Student: The target is an M48 family metallopeptidase from Actinomycetota.

Target sequence: MPVDQRDRHVDNLVARVERQRSAEHIDLLDRAQTLSRRFDLPRPTSVQWSARQKLRWGSCTPSEGSIRISDRMASFPAWVIDYVLVHELAHLTEPNHSRRFHELVAAYPKAERAEGFLIAVSLGHAGDLADAPQQCVVDLQ

Starting binder sequence: GPSRRELIREYRRTLRLLRKYQLGMIAIIREGAAREGIKDRAKIQAAIREVREDVARRRAATIRRYRRLLQ

In silico complex, binder last:
Amino acid sequence: MPVDQRDRHVDNLVARVERQRSAEHIDLLDRAQTLSRRFDLPRPTSVQWSARQKLRWGSCTPSEGSIRISDRMASFPAWVIDYVLVHELAHLTEPNHSRRFHELVAAYPKAERAEGFLIAVSLGHAGDLADAPQQCVVDLQ
Amino acid sequence: GPSRRELIREYRRTLRLLRKYQLGMIAIIREGAAREGIKDRAKIQAAIREVREDVARRRAATIRRYRRLLQ
């Protein structure tokens, strides 16, 4: 095996470990329950980091009261993570991006800035706005 | 083709996306500077100015495009 290939493999492993360490320092359920009380949103049963959320930043299963957040966000600012939590908490009662859903999410004061953060991360430095999500950056499908 | 009302709606949506993109890029610059311990305010402000200039160019291009389409 070439030395460059071994070094690249080790770097990838270290990156995974660093993401997991960042995730371990964040109690998502506690954060989501605090946000639920503060903004009068539905109370979740469970909130978990997910390595499987590659195409979305978050998702929920309303019948179970469960929320999943992409572990790619573990190193993001807390106020961005909180935005995605508010977004998914609102989905526990409003499954569509209705007027009511937008009103619920707008109660979070940093919603626009956090949405912008995710748009910028998704598009990168030289991103084309034609490639921006048509509906919602959190649900990037 | 799209109606005049649809074009106006997409124009407004694009402008809102540009505003959000600018806010996001500025937030990324500030978070990155804080994380790396960069305290040079002139350097941080220069990076922010470059983002504002880029967004201004994209905004102008958007206005030209939709003015042409709505003609």
């Amino acid at each position: 095996m070439p030395v460059d290939q071994r070094d690249r493999h080790v770097d990838n492993l270290v990156a995974r470990v660093e993401r997991q360490r960042s995730a371990e320092h964040i109690d998502l359920l506690d954060r989501a329950q605090t946000l639920s009380r503060r903004f009068d949103l539905p109370r979740p049963t469970s909130v978990q980091w997910s390595a499987r959320q590659k195409l979305r930043w978050g998702s929920c299963t309303p019948s179970e009261g469960s929320i999943r957040i992409s572990d790619r966000m573990a190193s993001f600012p807390a106020w961005v993570i909180d935005y995605v939590l508010v977004h998914e908490l609102a989905h526990l009662t409003e499954p569509n991006h209705s007027r009511r859903f937008h009103e619920l999410v707008a109660a979070y004061p940093k919603a626009e800035r956090a949405e912008g953060f995710l748009i910028a991360v998704s598009l990168g430095h030289a991103g084309d706005l034609a490639d921006a999500p048509q509906q919602c950056v959190v649900d990037l499908q | 083709g799209p109606s005049r009302r649809e074009l106006i709606r997409e124009y407004r949506r694009t402008l809102r996306l540009l505003r959000k993109y600018q806010l996001g890029m500025i937030a990324i610059i500030r978070e990155g500077a804080a994380r790396e311990g960069i305290k040079d305010r002139a350097k941080i402000q220069a990076a922010i100015r470059e983002v504002r200039e880029d967004v201004a160019r994209r905004r102008a291009a958007t206005i030209r495009r939709y003015r042409r389409l709505l003609q």

All structures and binding changes here are computed predictions, not observations.

In the first trial, do the binder mutations R to W at position 13 and E to V at position 31 weaken binding?

Tutor: No, they are predicted to strengthen it, and both carry forward. On the binder's first helix, W13 lies against the target's P133 and Q134, giving up arginine's backbone hydrogen bond to P133. V31 keeps touching the target's P77 but loses the hydrogen bond to W79. Nonpolar side chains may suit these prolines, though neither mutation is tested alone.

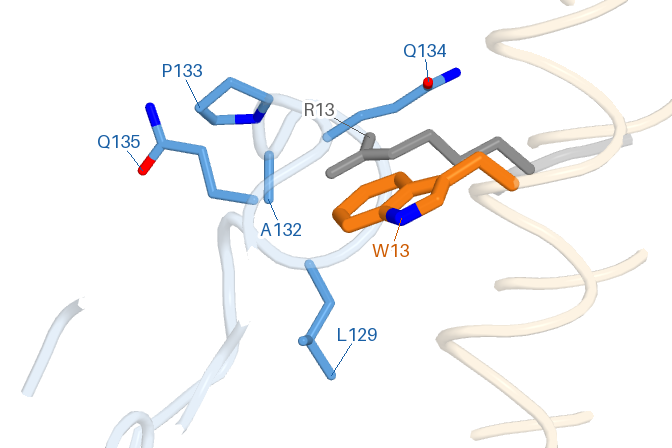
R to W at position 13 near P133 and Q134, with old side chains gray, new ones orange and target residues blue. Only one of the repeated predictions is pictured each time, with dashes for its possible hydrogen bonds; the description keeps to bonds found in a majority of the models.

Student: Is K to Y at position 20 with L to F at position 23 beneficial, detrimental or neutral?

Tutor: Highly detrimental, as predicted, with no reliable placement of the binder. K20 had lain along the target's E112, E115 and I119, forming a salt bridge with E115, while L23 touched E112. Lost charge or added bulk could be responsible.

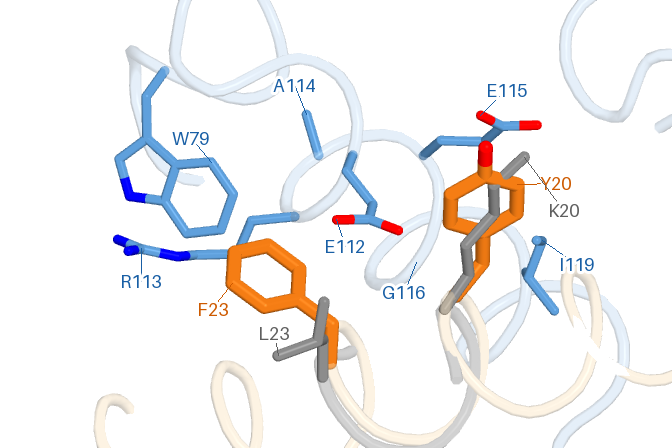
K to Y at position 20 and L to F at position 23, overlaid on the earlier pose near E112, E115 and I119.

Student: Does Y to M at position 21 weaken or strengthen the grip?

Tutor: It weakens the modelled grip. Methionine keeps the target's L129 and reaches L123, but loses I119 and A120. The broad ring probably covers this hydrophobic patch better.

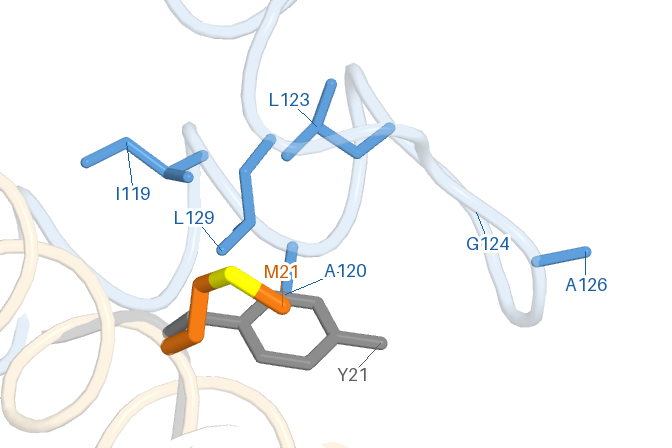
Y to M at position 21 near I119, A120, L123 and L129.

Student: Is R to S at position 9 favourable or unfavourable?

Tutor: Neither; the prediction looks neutral, so R9 stays. It has no lasting target contact, and serine only grazes the target's Q134.

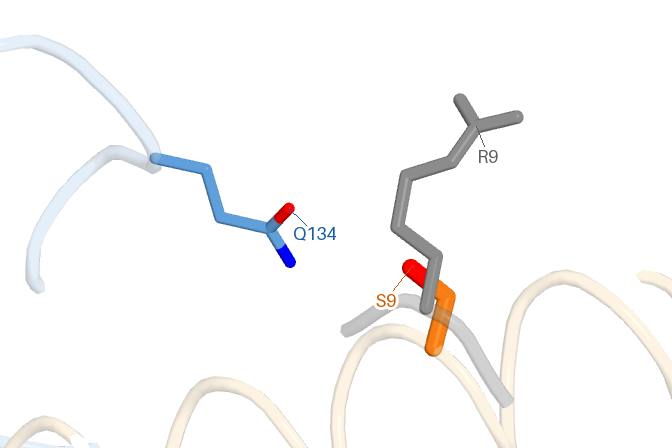
R to S at position 9 near Q134.

Student: With K to D at position 20, L to V at position 23 and R to T at position 65, do we lose affinity?

Tutor: Yes, predicted affinity falls sharply, and the binder's placement is uncertain. Aspartate would face the target's acidic E112 and E115, so repulsion is plausible. Valine also shortens the side chain beside E112, while R65, on the second helix, had no stable contact to lose.

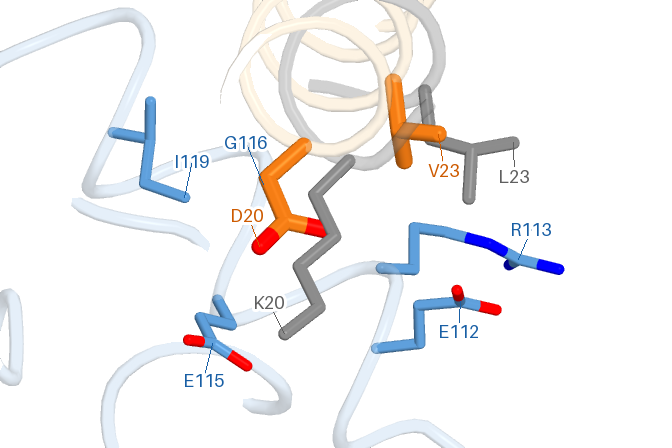
K to D at position 20 and L to V at position 23, overlaid on the earlier pose near E112 and E115.

Student: Does K to W at position 20 give stronger binding than the running best?

Tutor: No, predicted binding weakens greatly, again without a dependable pose. This mutation alone is enough. Lysine seems to suit the site by offering a slender stem to the target's I119 and a positive tip to E115.

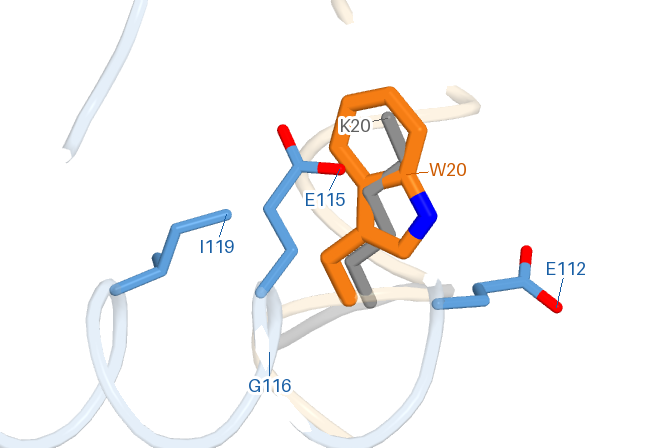
K to W at position 20, overlaid on the earlier pose near E115 and I119.

Student: Does M to R at position 25 weaken binding?

Tutor: No, it strengthens predicted binding greatly and joins the running best. Arginine keeps methionine's contact with the target's A120, then reaches H125 and hydrogen-bonds to its backbone. The binder's Y21 also gains a bond to that backbone. A long side chain with a polar tip probably helps secure this loop.

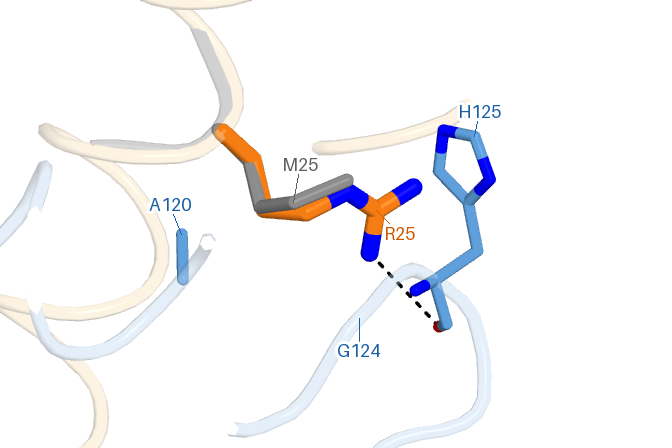
M to R at position 25 near A120 and H125.

Student: Which label fits K to L at position 20 with Y to W at position 21: beneficial, detrimental or neutral?

Tutor: Strongly detrimental in the prediction, which finds no trustworthy arrangement. Leucine cannot form the salt bridge with the target's E115. Tryptophan lacks the hydroxyl of Y21, which had nestled against I119, A120 and L123 and hydrogen-bonded to the G124 and H125 backbone. Either loss could matter.

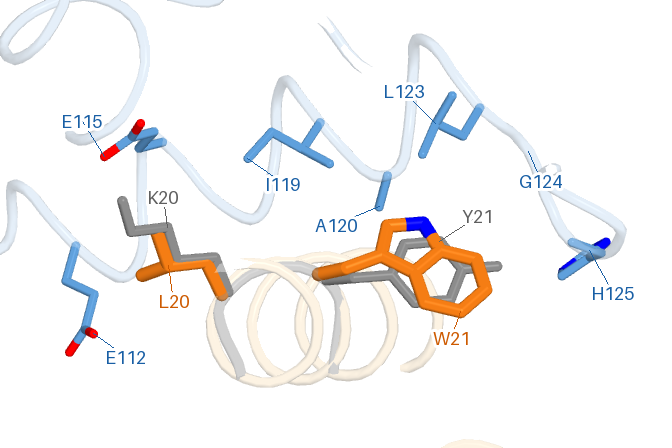
K to L at position 20 and Y to W at position 21, overlaid on the earlier pose near E115, I119 and H125.

Student: What happens to the grip with L to V at position 23, G to I at position 24 and R to S at position 25?

Tutor: It is predicted to weaken severely, leaving the pose unresolved. G24 sits close to the target's G116, F117 and A120, where isoleucine may not fit. Serine is probably too short to reach H125, and valine may lose E112. These effects cannot be separated.

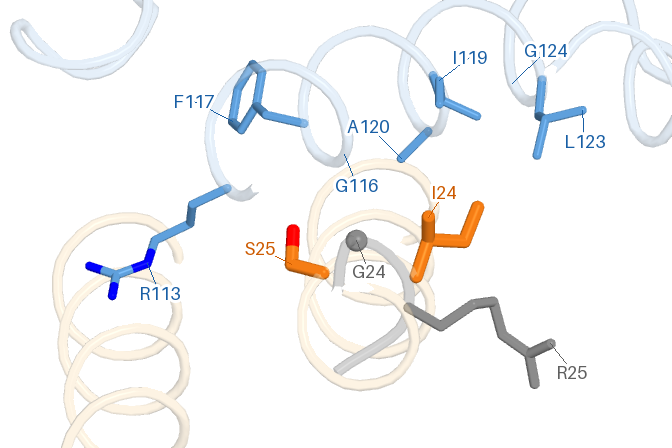
G to I at position 24 and R to S at position 25 near G116, F117 and A120.

Student: Are L to T at position 18, R to E at position 30 and R to K at position 58 favourable or unfavourable together?

Tutor: Favourable, by prediction, and all three enter the running best. T18 retains contact with the target's L129. R30 had no regular partner, whereas E30 forms a salt bridge with the target's R113. On the second helix, K58 shifts the backbone hydrogen bond from G127 to A126 and rests against G127 and L129. The charge match is a plausible contributor, but the credit belongs to the set.

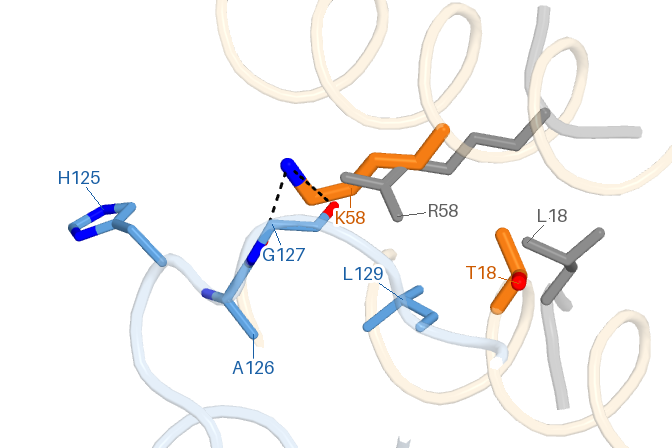
L to T at position 18 and R to K at position 58 near A126, G127 and L129.

Student: If we make T to R at position 14, R to I at position 19 and Y to F at position 66, do we lose affinity?

Tutor: No, predicted affinity is about the same, and the mutations are not kept. Where threonine touched the target's L129 and A130, R14 hydrogen-bonds to their backbone and that of A132. However, I19 loses the salt bridge with E112, F66 loses a faint contact with A130, and the binder's R65 loses its salt bridge with D128. Gains and losses may cancel.

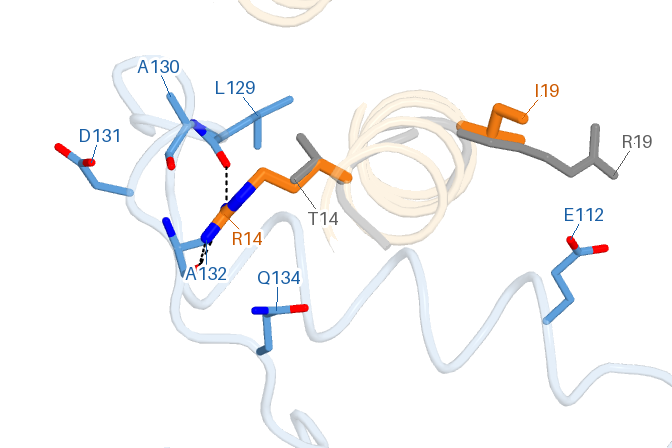
T to R at position 14 and R to I at position 19 near E112, L129, A130 and A132.

Student: Do G to P at position 24, I to L at position 28 and K to W at position 58 give stronger binding than the running best?

Tutor: No, modelled binding is far weaker, with no convincing pose. Proline could distort the first helix just where it approaches the target. Leucine reshapes the side chain facing the target's F117 and A120, and tryptophan replaces the lysine bonded to A126. Any of them could contribute.

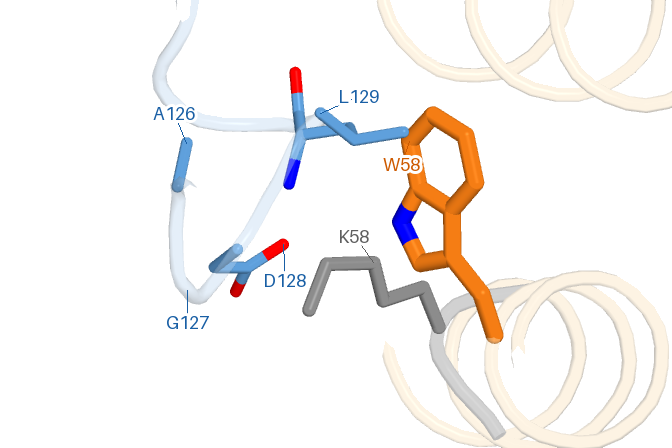
K to W at position 58, overlaid on the earlier pose near A126, G127 and L129.

Student: Do T to L at position 14, A to G at position 27 and V to T at position 55 weaken binding?

Tutor: Yes, the prediction says they do. L14 only brushes the target's L129 and A130. G27 loses alanine's contact with R113, and the binder's E30 and R65 lose their salt bridges to R113 and D128. Position 55 makes no consistent contact either way.

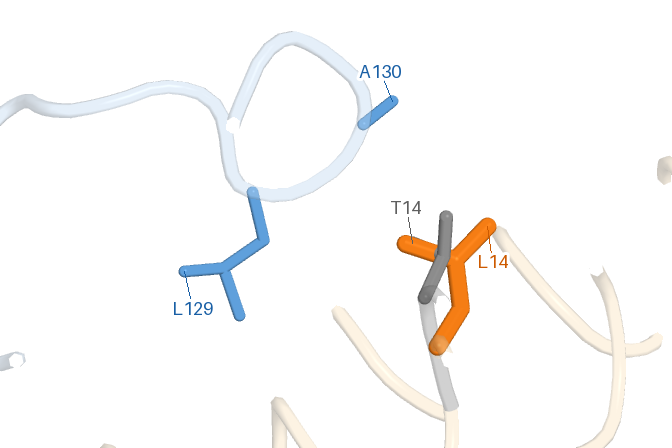
T to L at position 14 near L129 and A130.

Student: Would you call E to N at position 10, T to E at position 14 and R to I at position 25 beneficial, detrimental or neutral?

Tutor: Detrimental, as computed. I25 still touches the target's A120 but loses H125 and its hydrogen bond, which fits the idea that this position needs reach and a polar tip. E14 also loses L129 and A130, and N10 a marginal contact with Q134, so the blame is uncertain.

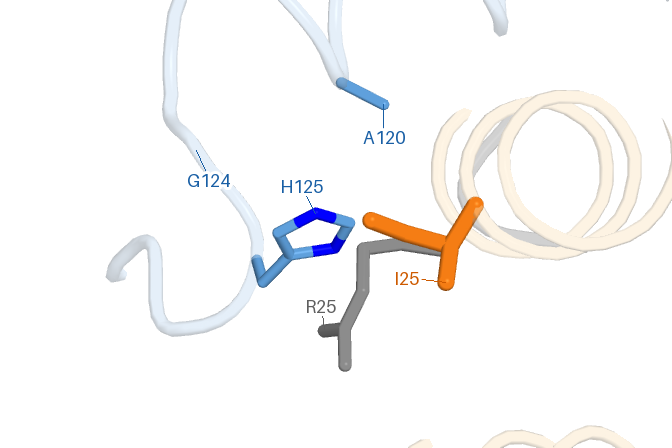
R to I at position 25 near A120 and H125.

Student: Do A to G at position 27 and R to Q at position 35 loosen or tighten the grip?

Tutor: They loosen the predicted grip. G27 again loses the target's R113 and just skims F117, and glycine may also make the helix less stable. Q35 loses arginine's hydrogen bond to the target's S75 backbone. Neither mutation is isolated.

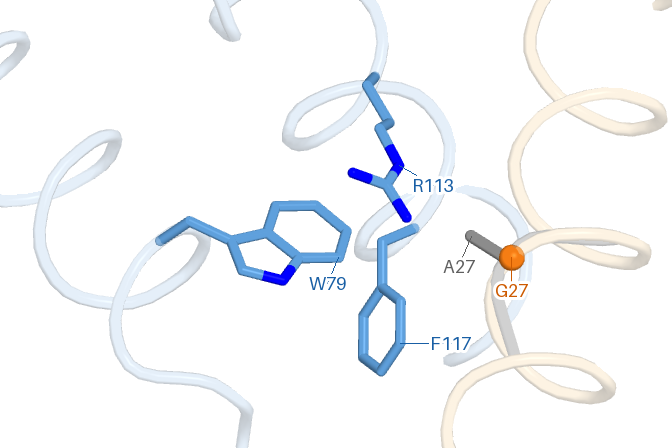
A to G at position 27 near R113 and F117.

Student: Are E to P at position 10 and K to Y at position 58 favourable or unfavourable?

Tutor: Unfavourable, in the prediction. Y58 keeps the target's L129 but loses G127 and the bond to A126. P10 loses the light contact with Q134 and may disturb the helix, and the binder's T14 and T18 both come away from L129.

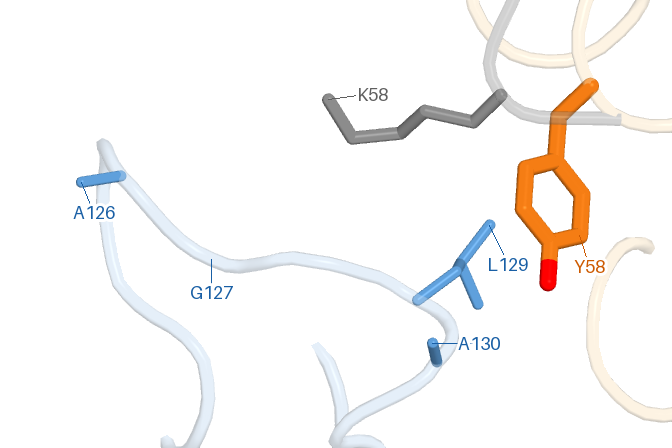
K to Y at position 58 near A126, G127 and L129.

Student: Which design is best overall?

Tutor: The one from trial 10, carrying W13, T18, R25, E30, V31 and K58. It is predicted to bind far better than the start, with a confidently modelled interface.

Final binder sequence: GPSRRELIREYRWTLRLTRKYQLGRIAIIEVGAAREGIKDRAKIQAAIREVREDVARKRAATIRRYRRLLQ

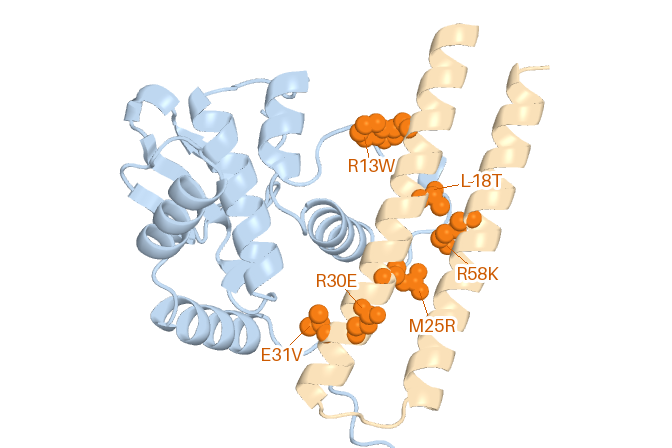
The final complex, with the target pale blue, the binder pale orange and side chains that differ from the start as orange spheres.

Student: What does this target want from a binder?

Tutor: The predictions favor a first helix lying along the target's E112 to L123, with a slender positive side chain at binder position 20 for E115, an aromatic tyrosine at 21 over I119 and A120, and a long hydrogen-bond donor at 25 for H125. Single mutations support these three choices.

With less certainty, they favor small G24 and A27, hydrophobic I28 against the target's F117, acidic E30 opposite R113, and nonpolar W13 and V31 at the edges. Basic R19, R35, K58 and R65 supply bonds to the target's E112, S75, A126 and D128, respectively.

They argue against replacing K20 or Y21 and against shortening R25. Glycine at 27, isoleucine or proline at 24, and aromatic rings at 58 also look best avoided, though each appears only alongside other mutations.